# Side-chain requirements of a minibinder against a VapC family toxin

The target was a bacterial VapC family toxin of a type II toxin-antitoxin system, represented by this sequence: MEKVIIDTDLYIDWINGGGHEDFLIQRPFLRYMSAVVLMELRAGASRQADRALVQRLYDTFARTGRLLNPSPSVFWEAGRVLLLLQRSFHYELKKRFPIINDVLIALTCREIGATLISRNVKDFKTIQRLVPFRLIAIE

The starting design was a minibinder of 74 residues: MKFKETEKEKKVKKIAKKGRKYINEKSEEEFEEWKKIVSKFDKEELLMLLDGYILYGGKAERLLKVIEELLKKK

Predicted starting complex, target first:
């Protein structure tokens, strides 16, 4: 059974107008939820309907034991990956603060053996050069 | 990359579509047929089904309630 984590951007697309029904609705993956993804969704939920949806996602994944925090090991490895992104790929963390969240999400996927589904092809492919994890990139 | 669907995934996908038909058409007959089938699903099948309905919000509340009650028994 394929374990999947859906990145923030696919949920945002759904909220703003639908879309990605194949990955979000139709394909019956065994889904896990990243607390980092929920944090990003909640921070952007300006409308009451959006906040209600994000709350429902939180409650459901928490109640079913599928809501994941980055582990201490994920945070520790993230420090190494972020250092290499700066040194080898010239990321400036002060200008690219969201890359920190992307690294935590990718490393959580690696830890549990899940495939990440995302539209952020460029950043996740770059992270993939530093640490292996499975990615389905949507353009 | 394209995921190859397992027989379990094909089963869940078919029944999930039936539940979405209820969401759109509000047929009580469709709901009861769906409920009978879903009552025999294992934990993984129920979780996959649940996740396909969450994004529908209140429109899916009856379906979500059934699935959550079944999950309590697992």
């Amino acid at each position: 059974m394929e374990k999947v984590i859906i990145d923030t951007d696919l949920y945002i697309d759904w909220i703003n107008g639908g879309g990605h029904e194949d990955f979000l609705i139709q394909r019956p993956f065994l889904r896990y939820m990243s607390a980092v993804v929920l944090m990003e969704l909640r921070a952007g939920a300006s409308r009451q309907a959006d906040r209600a949806l994000v709350q429902r996602l939180y409650d459901t994944f928490a109640r079913t034991g599928r809501l994941l925090n980055p582990s201490p090991s994920v945070f520790w490895e993230a420090g190494r990956v972020l250092l290499l992104l700066q040194r080898s790929f010239h990321y400036e963390l002060k200008k690219r603060f969201p890359i920190i969240n992307d690294v935590l999400i990718a490393l959580t996927c690696r830890e549990i053996g899940a495939t990440l589904i995302s539209r952020n092809v460029k950043d996740f492919k770059t992270i993939q050069r530093l640490v292996p994890f499975r990615l389905i990139a949507i353009e | 990359m394209k995921f190859k669907e397992t027989e379990k995934e094909k089963k869940v996908k078919k029944i999930a579509k039936k539940g979405r038909k209820y969401i759109n058409e509000k047929s009580e007959e469709e709901f009861e047929e769906w409920k009978k089938i879903v009552s025999k699903f294992d934990k993984e099948e129920l979780l996959m089904l649940l996740d396909g309905y969450i994004l529908y919000g209140g429109k899916a509340e009856r379906l979500l309630k059934v699935i959550e009650e079944l999950l309590k028994k697992k």

The site on the target comprised a largely hydrophobic patch (Tyr11, Trp14, Leu24 and Ile25), a loop from Arg27 to Arg31 beside the N-terminus, and a mostly helical stretch from Leu53 to Arg66. The binder met it chiefly with its N-terminal segment, its first and third helices, and the loop following the third helix.

All structures and changes in binding described here were predicted, not measured. Each variant introduced replacements into the parent, meaning the best binder design up to that point, and these were carried forward only if the variant improved on it.

## The third helix and the adjoining loop

The first variant changed Glu5 to Gln, Asp51 to Thr and Leu55 to Trp. Glu5 and Asp51 had formed salt bridges with target Arg27 and Arg66, respectively, while Leu55 lay in the hydrophobic patch. The variant was predicted to be a far worse binder than the parent. It could not be placed reliably on the target, so contacts offered no explanation.

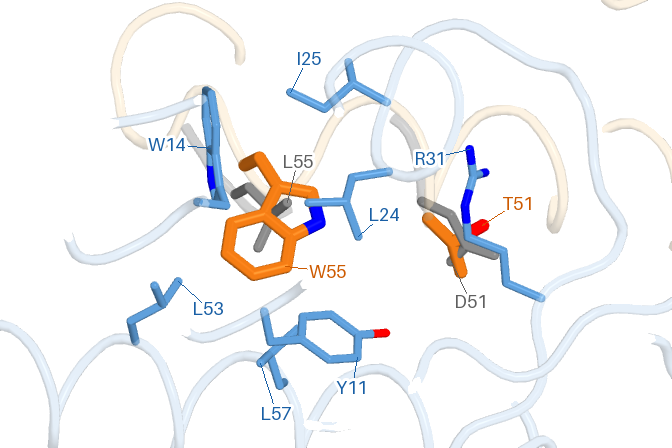
Leu55 to Trp and Asp51 to Thr near target Tyr11, Trp14 and Arg31, with old side chains gray, new ones orange and target residues blue. The close-ups each come from a single predicted structure, whose polar contacts are dashed; the text follows the consensus of the predictions, so the two can differ.

Arg20 to Lys, in the first helix, was paired with Leu50 to Asp, in the third. The original residues had rested on target Ile25 and Thr60, respectively. The pair appeared highly detrimental to predicted binding, and no dependable complex emerged. Desolvating a carboxylate where leucine had been may have been costly, although that replacement was not tested alone.

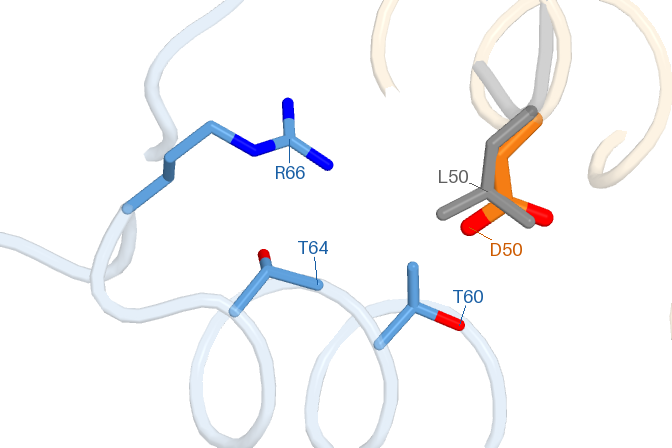
Leu50 to Asp, with target Thr60, Thr64 and Arg66.

Asp51 to Trp came with Leu71 to Gln. Besides its salt bridge, Asp51 had touched target Arg31 and Phe61, whereas Leu71, in the fourth helix, only grazed target Thr64. Our model estimated that the replacements greatly diminished binding. The binder's placement was uncertain, but a bulky indole plausibly made a poor substitute for a small acid near two arginines.

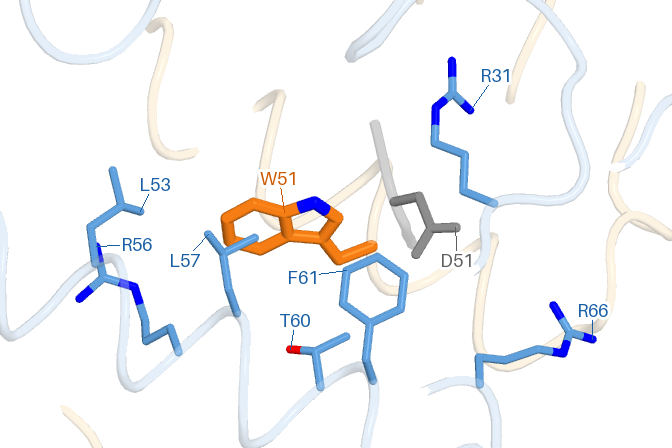
Asp51 to Trp, with target Arg31, Phe61 and Arg66.

Another variant combined Met48 to Leu, Gly52 to Ala and Leu55 to Ile. Met48 had lain against target Met1, Pro28 and Phe29, Gly52 had skimmed target Leu24, Ile25 and Arg31, and Leu55 had occupied the hydrophobic patch. The prediction was for a much poorer binder than the parent, with no well-defined binding mode. Since all three replacements were nonpolar, side-chain shape probably mattered.

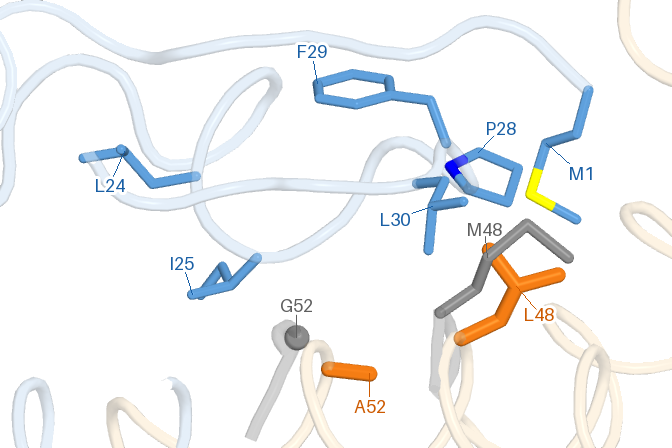
Met48 to Leu and Gly52 to Ala, with target Met1, Ile25, Pro28 and Phe29.

Leu55 to Tyr was examined alone. The leucine had contacted target Tyr11, Trp14, Leu24, Ile25 and Leu53. In the model, the replacement appeared detrimental to binding. Tyrosine kept those partners and added target Leu57, and binder Asp51 gained a salt bridge to target Arg31, but binder Tyr56 lost its contact with target Ile25. The larger, more polar ring may have fitted at its neighbor's expense.

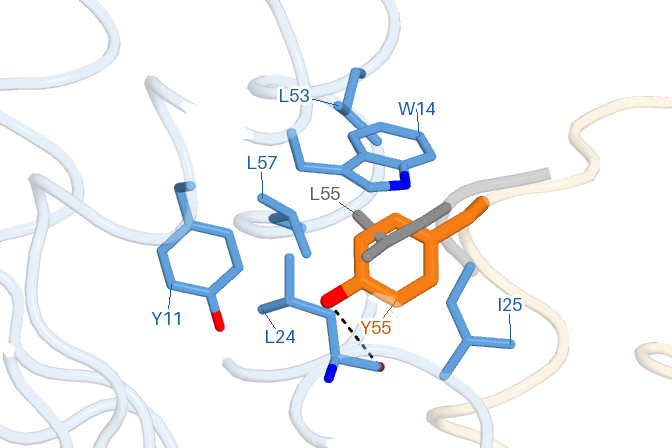
Leu55 to Tyr, with target Tyr11, Trp14, Leu24 and Ile25.

Met48 to Glu altered the third-helix side chain facing target Met1, Pro28 and Phe29. Our model estimated that it sharply diminished binding. Glutamate still reached the first two but not Phe29, and binder Glu5 and Lys8 also lost contacts, although Leu55 gained a backbone hydrogen bond to target Trp14. A charge was probably ill suited to this nonpolar surface.

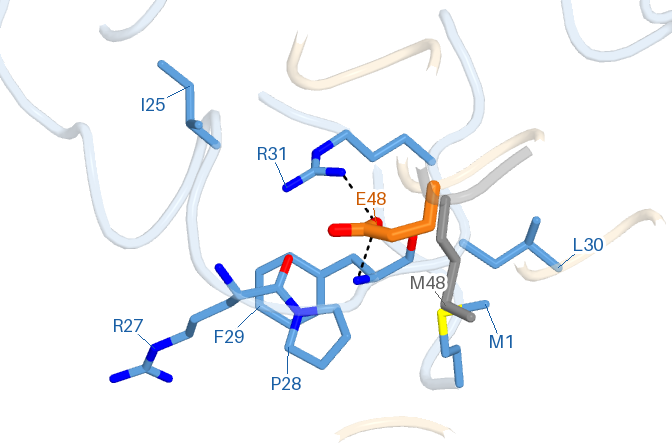
Met48 to Glu, with target Met1, Pro28 and Phe29.

## Contacts along the target's helices

Leu50 to His, Gly58 to Asp and Glu68 to Gln were introduced together. Leu50 had rested on target Thr60, Gly58 had brushed target Arg56, and Glu68 had formed a salt bridge with target Arg63. This variant was computed to be a worse binder than the parent. His50 stayed on Thr60 and Asp58 paired with Arg56, but the bridges to target Arg63 and Arg27 disappeared. Losing leucine's fit at position 50 was one possible cause.

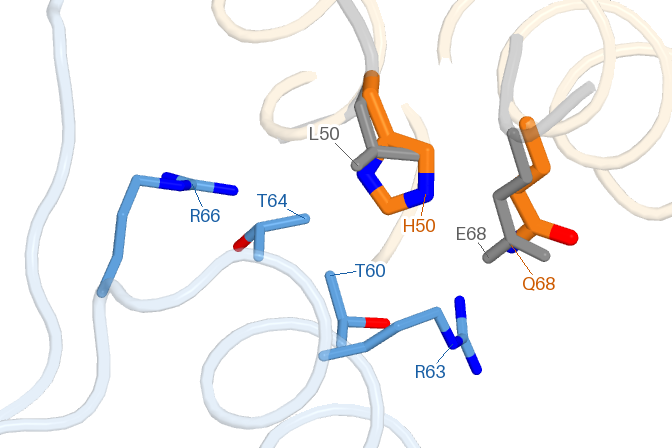
Leu50 to His and Glu68 to Gln, with target Thr60 and Arg63.

Lys4 to Asn, Glu44 to Ile and Gly52 to Arg involved residues with only marginal contacts: Lys4 with target Arg27, Glu44 with target Met1 and Leu30, and Gly52 around target Ile25. The combination appeared severely detrimental to modelled binding. No trustworthy arrangement was found, leaving it a conjecture that Arg52 was unwelcome near the positive charge of target Arg31.

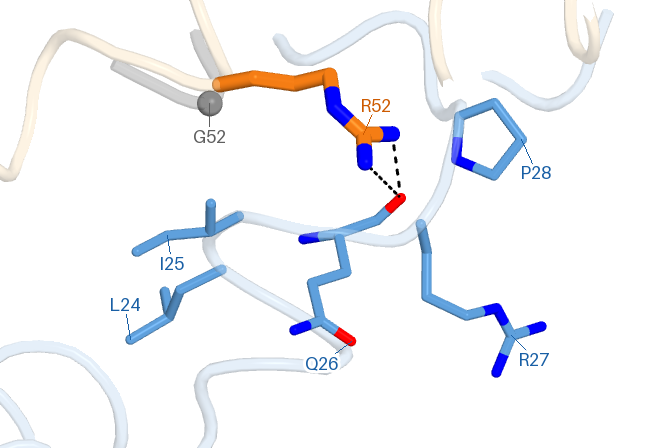
Gly52 to Arg, with target Leu24 through Pro28.

Glu68 to Met replaced the fourth-helix acid paired with target Arg63. Our model estimated that binding was essentially unchanged, and the parent was retained. Methionine lay against target Arg63 and Thr64, perhaps compensating for the lost charge pair. The bridge from binder Glu5 to target Arg27 also vanished, suggesting that neither bridge was essential.

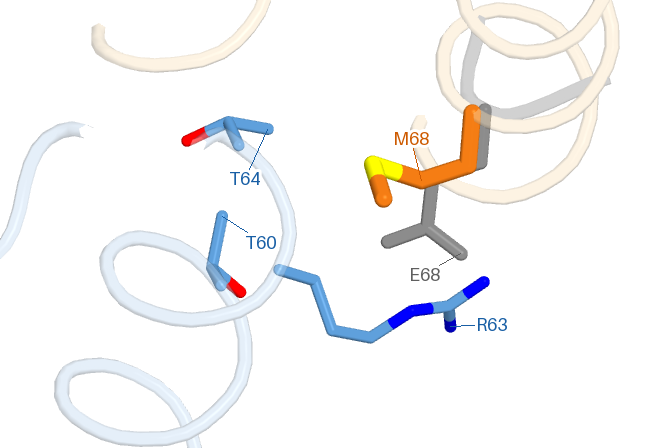
Glu68 to Met, with target Thr60, Arg63 and Thr64.

## The target's N-terminus and the neighboring surface

The next variant changed Phe3 to Lys, Glu9 to Leu and Ile54 to Tyr. Phe3 had nestled among target Glu2, Arg27, Phe29, Thr115 and Ile136. Glu9 had touched target Met1 and Pro28, and Ile54 target Arg56, Leu57 and Thr60. The variant was predicted to bind far worse than the parent. Lys3 found no stable partner, Leu9 kept the existing ones, and Tyr54 exchanged target Arg56 for Phe61. Lost packing at position 3 or added bulk at 54 could have contributed.

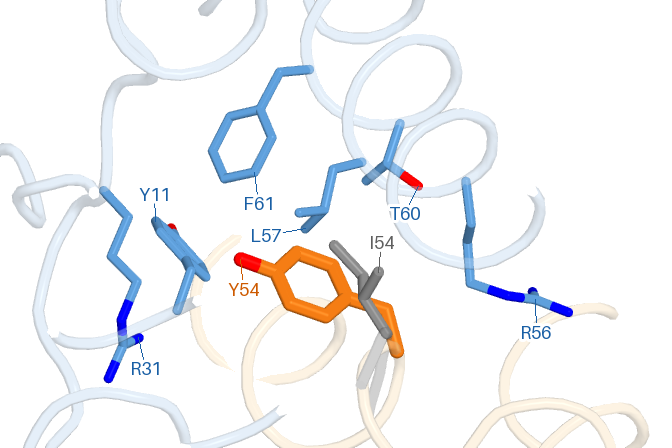
Ile54 to Tyr, with target Arg56, Leu57, Thr60 and Phe61.

Phe3 to Lys was then combined with Gly52 to Leu, replacing the same well-packed ring and a glycine that scarcely reached the target. The pair appeared beneficial to predicted binding, and this variant became the parent. Lys3 touched only target Glu2, but Leu52 spread across target Ile25, Gln26, Arg27 and Pro28, and binder Arg20 gained a hydrogen bond to the Ile25 backbone. Leucine probably filled vacant space, although its effect was not isolated.

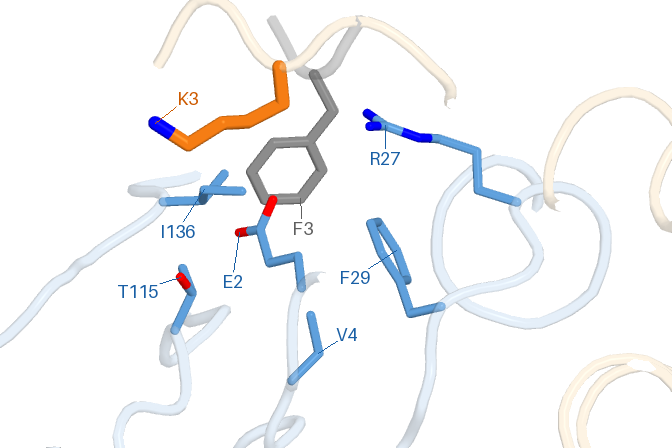
Phe3 to Lys, with target Glu2, Arg27, Phe29 and Ile136.

Glu5 to Asp shortened a loop residue that by now only grazed target Arg27. Our model estimated no appreciable change in binding, and the replacement was not kept. Asp5 touched target Met1 and hydrogen-bonded to its backbone, an interaction that may have offered little advantage over bonding to water.

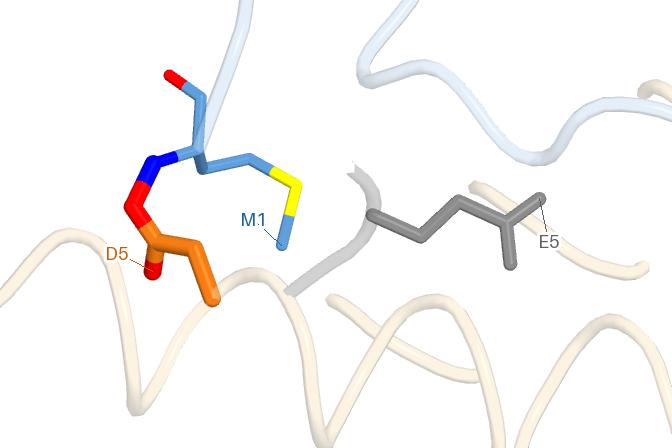
Glu5 to Asp beside target Met1, with the old binder superimposed on the new pose.

Glu9 to Arg and Lys13 to Tyr, at first-helix positions touching target Pro28, accompanied Asp51 to Tyr, at the acid paired with target Arg66. The result was a worse predicted binder than the parent. The binder shifted: Arg9 retained only target Met1, Tyr13 hydrogen-bonded to target Arg27 and Arg31, and Tyr51 to the backbone of target Leu24. These bonds apparently did not repay losses that included the Arg66 salt bridge and the hydrogen bond from binder Arg20.

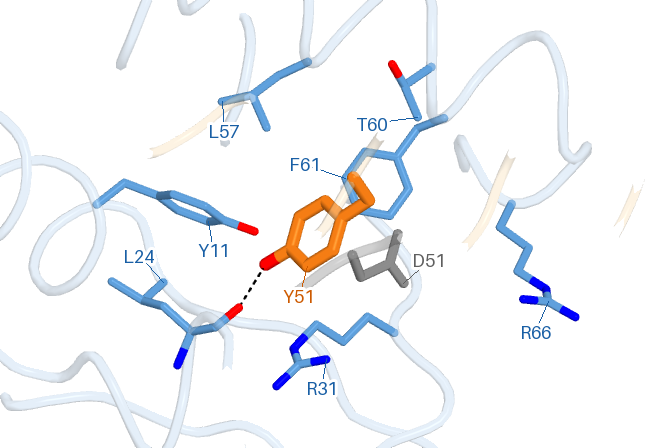
Asp51 to Tyr, with target Leu24, Arg31, Phe61 and Arg66.

## The surface around target Thr60

Leu50 to Phe was paired with Ile54 to Gln. Both original residues had contacted target Thr60, with Ile54 also reaching Arg56 and Leu57. The replacements appeared strongly detrimental to computed binding. Phe50 remained on Thr60, while Gln54 kept only Leu57. A polar amide probably covered this helix less well than isoleucine, though the new ring may have shared responsibility.

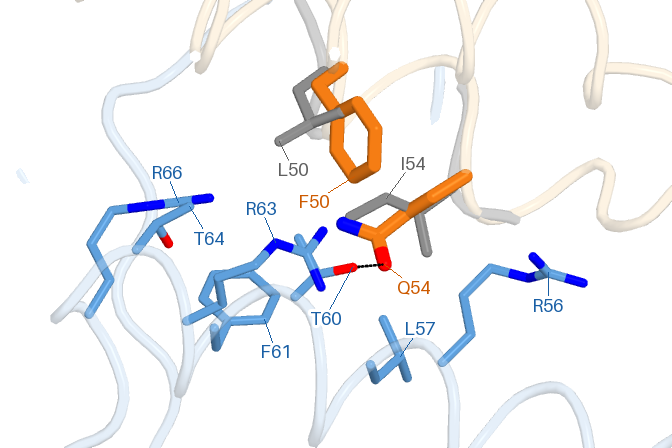
Ile54 to Gln and Leu50 to Phe, with target Arg56, Leu57 and Thr60.

Leu47 to Ala shortened a third-helix residue lying on target Thr64 and Arg66, while Ile54 to Leu moved a branch point over target Arg56, Leu57 and Thr60. Our model estimated that together they greatly diminished binding. Leu54 preserved those partners, but Ala47 hardly reached Arg66. Lost packing at position 47 was the simpler explanation, without excluding a shape requirement at 54.

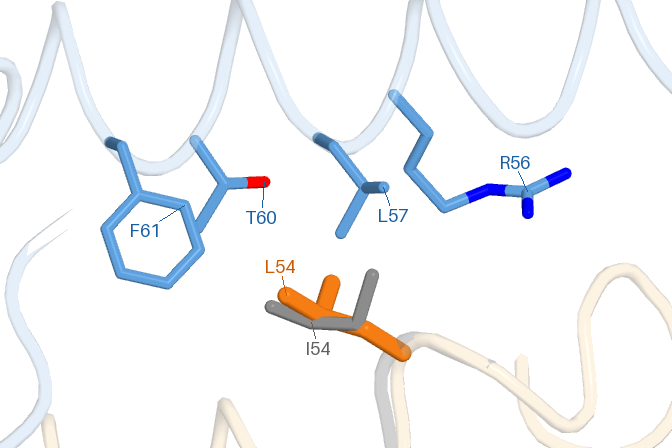
Ile54 to Leu, with target Arg56, Leu57, Thr60 and Phe61.

## The loop between the third and fourth helices

Tyr56 to Phe removed the hydroxyl from a ring resting on target Ile25. The variant was predicted to be a better binder than the parent and took its place. Phe56 stayed on Ile25, which binder Leu55 no longer contacted, and binder Met48 regained target Phe29. These small changes explained little, but a less polar ring may have suited the hydrophobic patch.

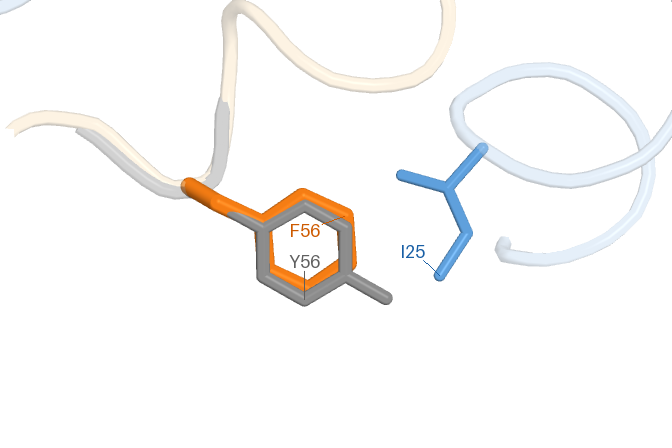
Tyr56 to Phe, with target Ile25.

Gly57 to Pro and Lys59 to Pro followed. Gly57 had lightly touched target Arg56, and Lys59 had made no persistent contact. The prolines appeared beneficial to modelled binding and were carried forward. Pro57 met target Leu53, while Pro59 remained without a partner. Binder Leu55 and Phe56 gained target Leu57 and Trp14, respectively, and Glu68 formed a salt bridge with target Arg56. Because proline restricts the backbone, either or both may have steadied a favorable loop conformation.

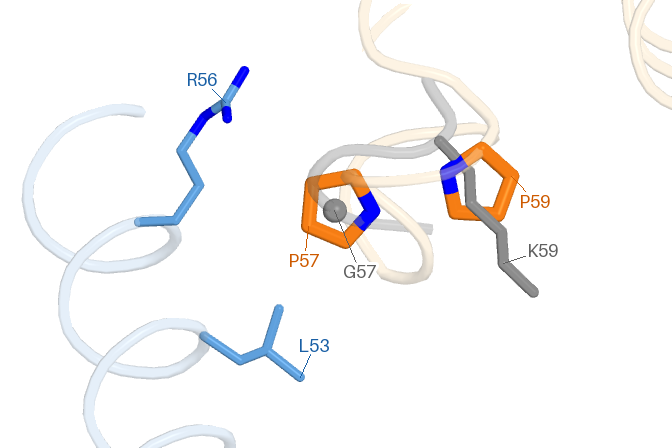
Gly57 to Pro and Lys59 to Pro, with target Leu53 and Arg56.

## The surface around target Pro28

Val12 to Ile, Leu50 to Trp and Leu52 to Ala were made together. Val12 had contacted target Pro28, Leu50 target Thr60, and Leu52 target Ile25, Gln26 and Pro28. Our model estimated a large loss of binding. Ile12 and Trp50 kept their partners, but Ala52 merely brushed Ile25, and the binder's Arg20 hydrogen bond and Glu68 salt bridge were lost. This was consistent with a space-filling role for Leu52, although the other replacements could also have hurt.

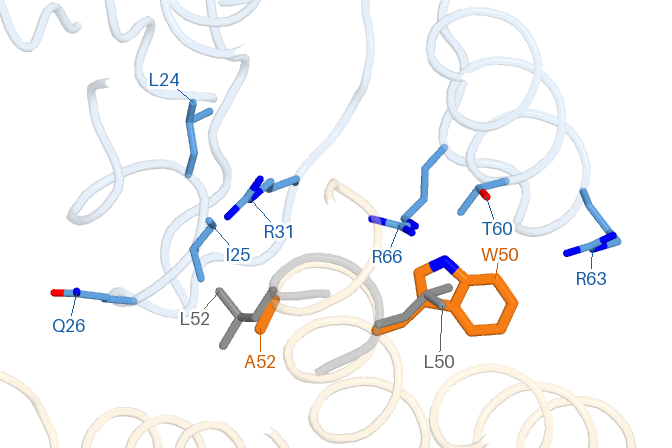
Leu52 to Ala and Leu50 to Trp, with target Ile25, Gln26 and Thr60.

Lys2 to Leu was combined with Glu9 to Gln and Lys17 to Glu. Neither lysine had engaged the target consistently, whereas Glu9 had touched target Met1 and Pro28. The variant was predicted to bind better than the parent and was adopted. Leu2 settled against target Phe23, Arg27, Phe29 and Ile136, Gln9 added a hydrogen bond to the Pro28 backbone, and Glu17 made no lasting contact. Binder Glu5 also recovered its bridge to target Arg27. Reoccupying much of the surface vacated by Phe3 probably helped, as may the new hydrogen bond.

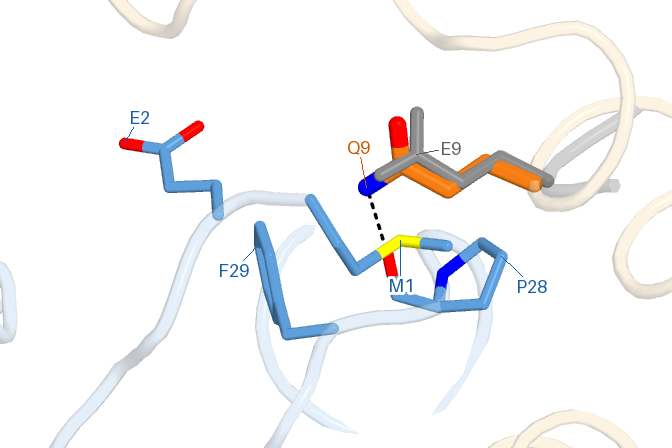
Glu9 to Gln, with target Met1, Glu2, Pro28 and Phe29.

## The interface as a whole

The best design carried Lys2 to Leu, Phe3 to Lys, Glu9 to Gln, Lys17 to Glu, Gly52 to Leu, Tyr56 to Phe, Gly57 to Pro and Lys59 to Pro. Its interface was modelled with confidence, and its predicted binding was far better than that of the starting design.

Its sequence was: MLKKETEKQKKVKKIAEKGRKYINEKSEEEFEEWKKIVSKFDKEELLMLLDLYILFPGPAERLLKVIEELLKKK

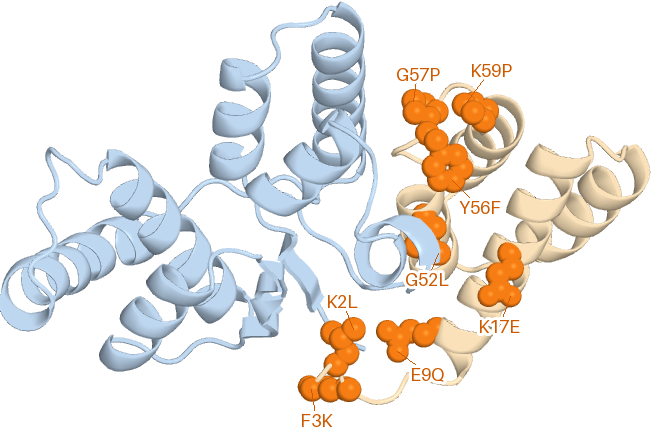
The final complex, with the target pale blue, the binder pale orange and side chains that differ from the start as orange spheres.

The predictions favored a nonpolar center on the binder: Leu47, Leu50 and Ile54 along the target's helical stretch, Met48 and Leu52 around target Pro28, and Leu55 and Phe56 on the hydrophobic patch, followed by a proline-containing loop. Around this center, they favored a small acid at position 51 facing target Arg31 and Arg66, a hydrophobic N-terminal residue against target Phe29 and Ile136, and side chains at positions 9 and 20 that donated hydrogen bonds to the target backbone. Positions 5 and 68 each tolerated a replacement made alone.

Single replacements argued against an acid at binder position 48 and against tyrosine at 55 or 56. Less directly, combined replacements argued against alanine at 47 or 52, arginine at 52, polar or aromatic residues at 50 and 54, and removal of Asp51. Overall, the predictions favored closely fitting, mostly aliphatic side chains at the center of the site over added bulk or charge.